User: Which surface of the target does this minibinder cover?

The target is a PilZ domain-containing protein from Sphingomonadaceae: MTDQGGSQITGAPQRRNAPRHKLFEPVTLHLSGIETRAHFLDLSSSGALVHSDAPPPPGAYVGVHAPSLETSGRVRWVNGKRFGIQFSQLLTVEVINKLIRPR

The starting binder is: SLSDLTAEELIARILSLNEALSELTGEPLDDAADAAARAGNSPAILRLIRYLEKEIDRTIEAYEEVRRREEEEESQ

Model: It covers a set of strands bearing the target's L41, L49, H51, W77 and R82, plus loop residues including R20, K22, L23 and F24. The binder meets them with helices 1 and 3 and the loop after helix 1. All structures and binding effects here come from computation, not measurement. Each mutant is compared with the template, the best design so far.

User: What happens with the binder substitutions I to E at position 14, I to L at 56 and Y to M at 63?

Model: Predicted affinity falls sharply, and no reliable pose emerges. In the template, I14 and Y63 pack against the target's F24, while I56 only grazes its R82. A charge beside that aromatic ring may be costly, though the three effects cannot be separated.

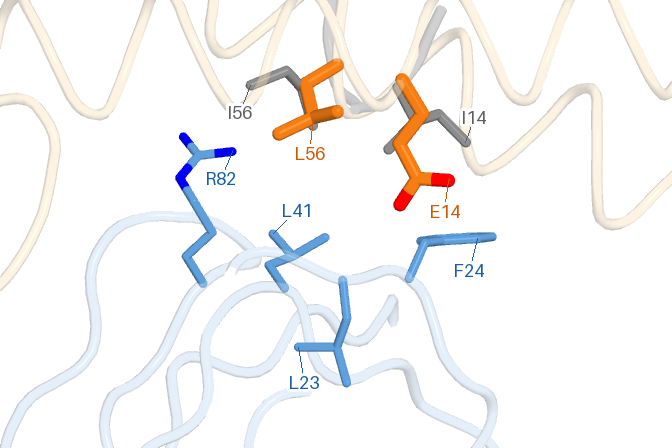
Positions 14 (I to E) and 56 (I to L) on the template's pose near target F24 and R82, with old side chains gray, new ones orange and target residues blue. The close-ups each come from a single predicted structure, whose polar contacts are dashed; the description keeps to bonds found in a majority of the models.

User: And I to V at position 14, N to S at 18 and S to N at 22?

Model: This mutant underperforms in silico. V14 still meets the target's F24, and position 22 still brushes its K22. The shorter S18 loses both the packing on K22 and a hydrogen bond to the target's L41 backbone, a plausible cause.

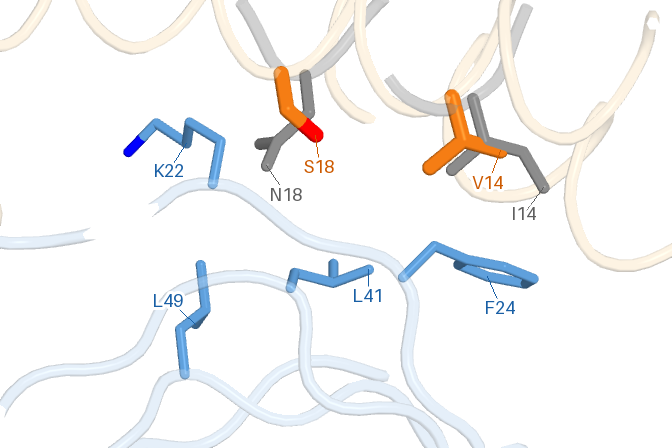
N to S at 18 and I to V at 14, with target K22, F24 and L41.

User: What about D to S at position 30, E to Q at 53 and I to V at 60?

Model: Predicted affinity rises, and this becomes the template. The pose shifts: S30, unlike the aspartate, rests on the target's W77, as does binder P28, and the backbone of binder L29 bonds to target N79. Q53 gives up a salt bridge but stays against target R82, and V60 keeps the packing on target F24 and H51. No single substitution can take the credit.

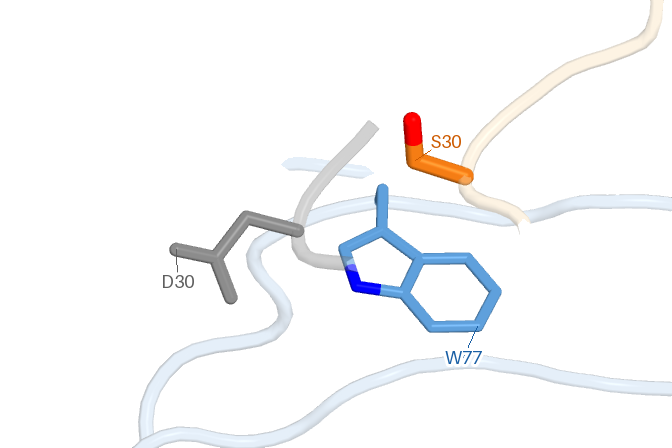
D to S at 30 beside target W77, with the old binder laid onto the new pose.

User: E to R at position 64?

Model: Predicted affinity is about level, so the template stays. The glutamate hardly reaches the target's H39, whereas arginine hydrogen-bonds to H39 and H51 and forms a salt bridge with target D53. The cost of immobilizing a flexible, solvated side chain may offset those gains.

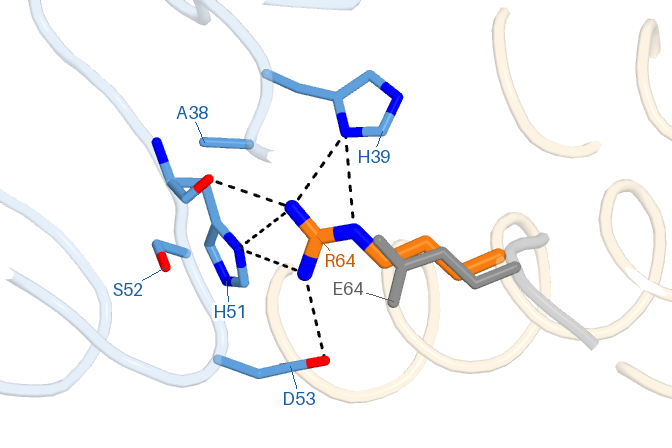
E to R at 64, with target H39, H51 and D53.

User: L to G at position 15, D to P at 31 and A to E at 33?

Model: The combination is computed to be unfavorable. P31 gains packing on the target's W77, V78 and N79, and position 33 stays out of contact. Glycine loses the leucine's contact with target L23 and may also loosen helix 1.

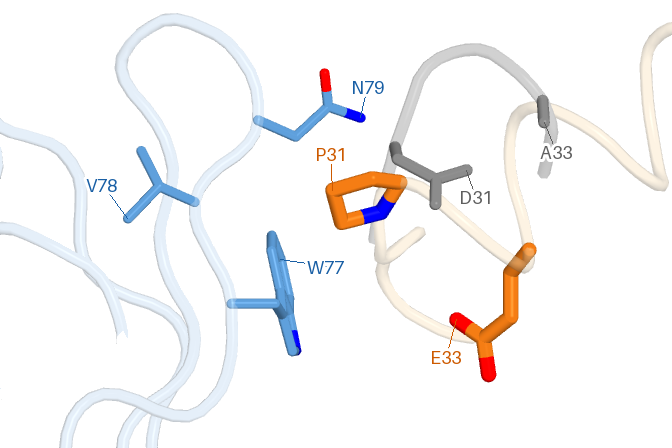
D to P at 31 and A to E at 33, with target W77, V78 and N79.

User: How does I to L at position 11 fare?

Model: It is predicted to diminish binding greatly. Both side chains pack on the target's F24, so the contacts leave this unexplained. Isoleucine's branching may simply fit better.

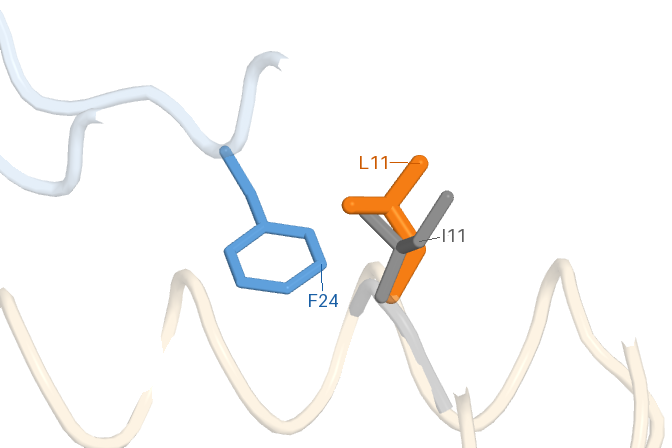
I to L at 11, beside target F24.

User: And I to F at position 14?

Model: Predicted affinity is far lower, with no dependable placement of the binder. Isoleucine sits against the target's F24, and a rigid ring is probably too bulky for that space.

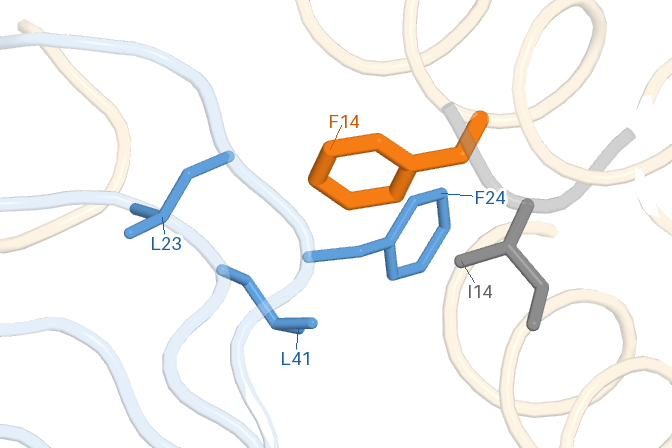
I to F at 14, with target L23, F24 and L41.

User: S to D at position 30, D to P at 34 and D to N at 57?

Model: Predicted affinity falls, and the binder shifts. D30 leaves the target's W77 for its S46 and Q86, while P34 picks up W77. Neutral N57 keeps the hydrogen bond to target H51 but loses the salt bridge to R82. Binder P28 and L29 also lose their hold on the target, so several losses may contribute.

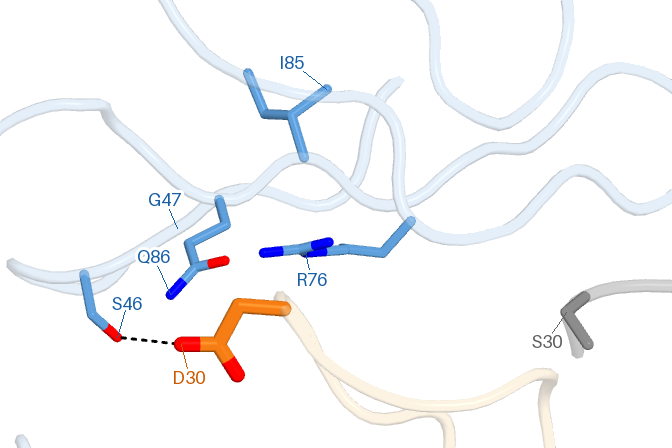
S to D at 30 near target S46 and Q86, with the old binder laid onto the new pose.

User: L to I at position 15, N to V at 18 and Y to L at 63?

Model: This mutant underperforms badly in silico. I15 and L63 keep their target partners, L23 and F24, and I15 adds K22. V18 packs on target K22 and L41 but has no amide to bond with the L41 backbone. Binder L29 and D57 also lose hydrogen bonds, which added contacts elsewhere apparently cannot repay.

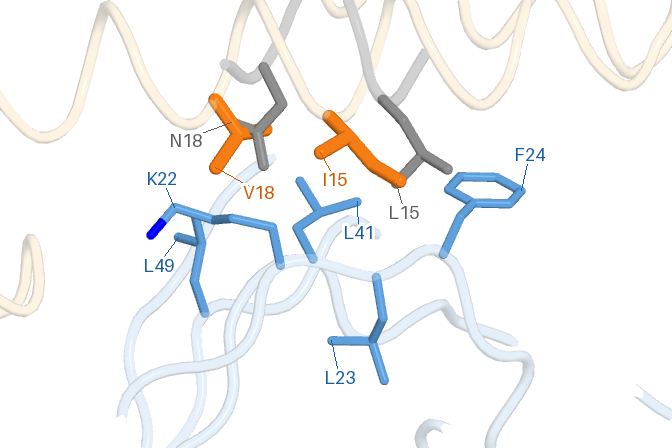
N to V at 18 and L to I at 15, with target K22, L23 and L41.

User: What does Y to L at position 63 do alone?

Model: Predicted affinity drops steeply, so this substitution could explain the previous result. Leucine still touches the target's F24, but the pose moves, breaking the bonds from binder N18 to the target's L41 backbone and from binder L29 to target N79. Tyrosine's broad ring may help set the binder's orientation.

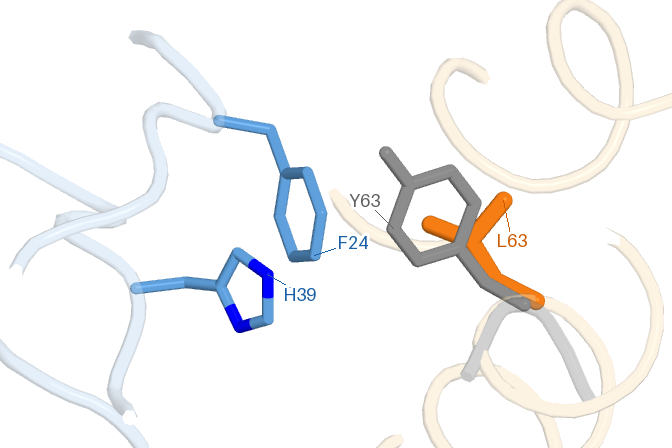
Y to L at 63, with target F24 and H39.

User: N to K at position 18, E to F at 19 and E to G at 64?

Model: These are computed to be strongly unfavorable, and the pose is uncertain. In the template, E19 and E64 only skim the target, whereas N18 bonds to its L41 backbone. Replacing that short amide with a long, charged side chain is one likely cause.

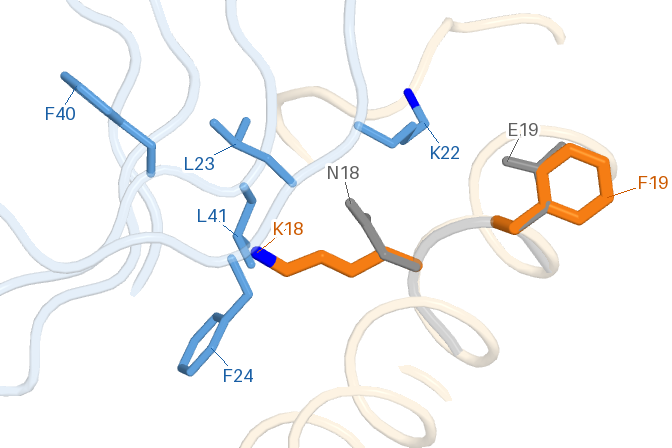
N to K at 18 and E to F at 19 on the template's pose, near target K22 and L41.

User: D to P at position 31 by itself?

Model: It is predicted to boost binding and is carried into the template. Aspartate only grazes the target's N79, whereas proline lies against W77, and binder D34 gains a hydrogen bond to N79. Proline's nonpolar ring suits an indole and may steady the start of helix 2. The earlier mutant containing P31 therefore probably suffers from its other substitutions.

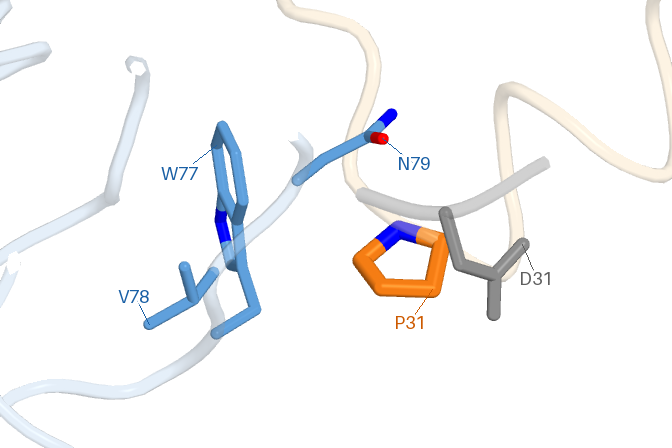
D to P at 31, with target W77, V78 and N79.

User: D to P at position 34, Y to H at 63 and E to D at 64?

Model: Predicted affinity is much lower, and no trustworthy pose is found. Proline cannot make D34's hydrogen bond to the target's N79, histidine offers target F24 a smaller, more polar ring, and aspartate has less reach toward target H39. Any of these could matter.

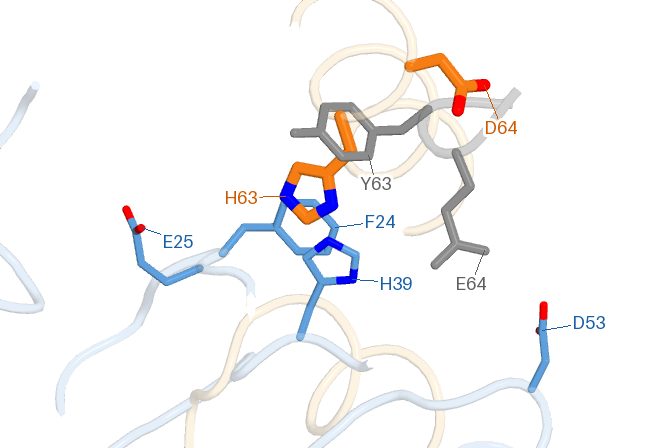
Y to H at 63 and E to D at 64 on the template's pose, near target F24, H39 and D53.

User: A to E at position 33, A to S at 44 and R to K at 50?

Model: The mutant underperforms in silico. None of these positions contacts the target steadily, before or after, so the interface offers no clear explanation. Losing two helix-favoring alanines might affect the fold.

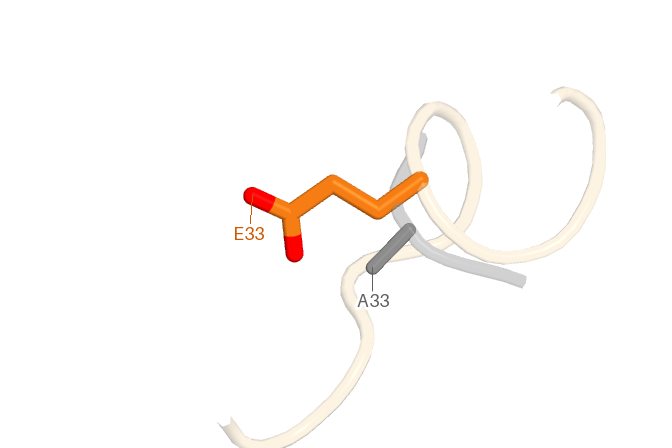
A to E at 33, with no target residue close enough to draw.

User: L to M at position 29, S to R at 30 and E to D at 64?

Model: Predicted affinity falls a long way. M29 reaches the target's R20, G47 and A48, and its backbone bond moves from N79 to W77. R30 and binder P28 lose their packing on W77, suggesting a dislodged loop. D64 loses contact with target H39 yet remains near the like-charged D53.

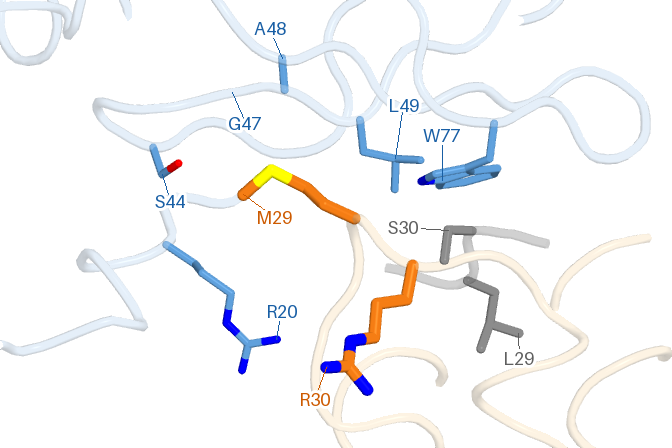
L to M at 29 and S to R at 30 near target R20 and W77, with the old binder laid onto the new pose.

User: N to D at position 18, Q to G at 53 and D to S at 57?

Model: Together they are predicted to diminish binding severely, leaving no credible pose. Aspartate lacks the hydrogen-bond donor that N18 probably offers the target's L41 backbone. Glycine removes the side chain lying on target R82, and serine cannot replace D57's salt bridge to that arginine.

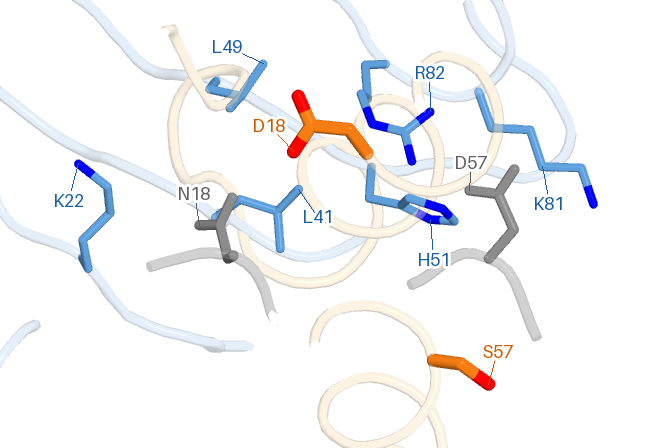
D to S at 57 and N to D at 18 on the template's pose, near target L41, H51 and R82.

User: I to D at position 11, P to S at 28 and D to E at 57?

Model: This mutant underperforms by a wide margin in silico, and its pose is unresolved. Polar residues replace I11, which packs on the target's F24, and P28, which nestles among its R20, L49 and W77. E57 keeps the charge but may be too long to engage both target H51 and R82.

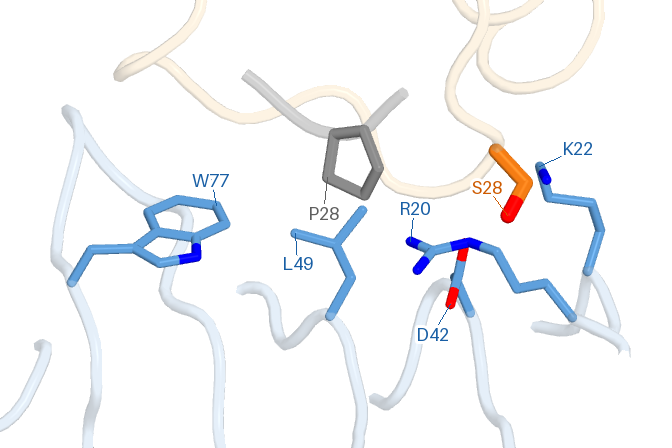
P to S at 28 on the template's pose, near target R20, L49 and W77.

User: Which design is best overall?

Model: The template carrying S30, P31, Q53 and V60, which has a confidently modelled interface and far higher predicted affinity than the start.

Its sequence is: SLSDLTAEELIARILSLNEALSELTGEPLSPAADAAARAGNSPAILRLIRYLQKEIDRTVEAYEEVRRREEEEESQ

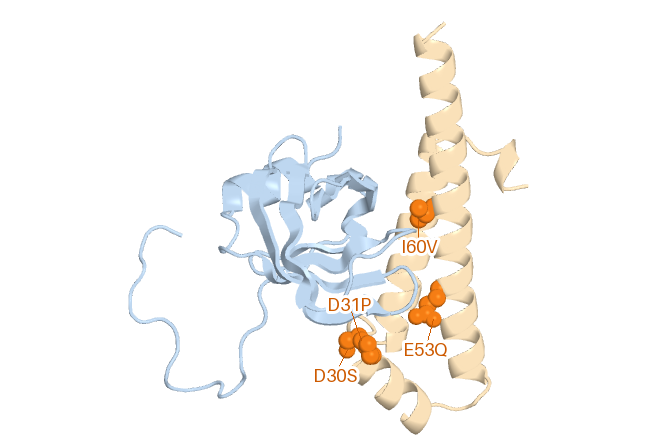
The final complex, with the target pale blue, the binder pale orange and the side chains that differ from the start as orange spheres.

User: What does this target want from a binder?

Model: The predictions favor a closely fitted hydrophobic cluster around the target's F24, made of binder I11, I14, V60 and Y63, with L15 on target L23. Around target W77, they favor compact residues: P28, S30 and P31. The polar anchors are binder N18 to the target's L41 backbone, the L29 backbone and D34 to target N79, and D57 to target H51 and R82, although these are only changed in combinations.

The clearest things to avoid are leucine at 11 or 63 and phenylalanine at 14, each computed to be very costly alone. More tentatively, avoid charges beside target F24 and long side chains at 30. Extra polar contacts from position 64 bring no predicted gain.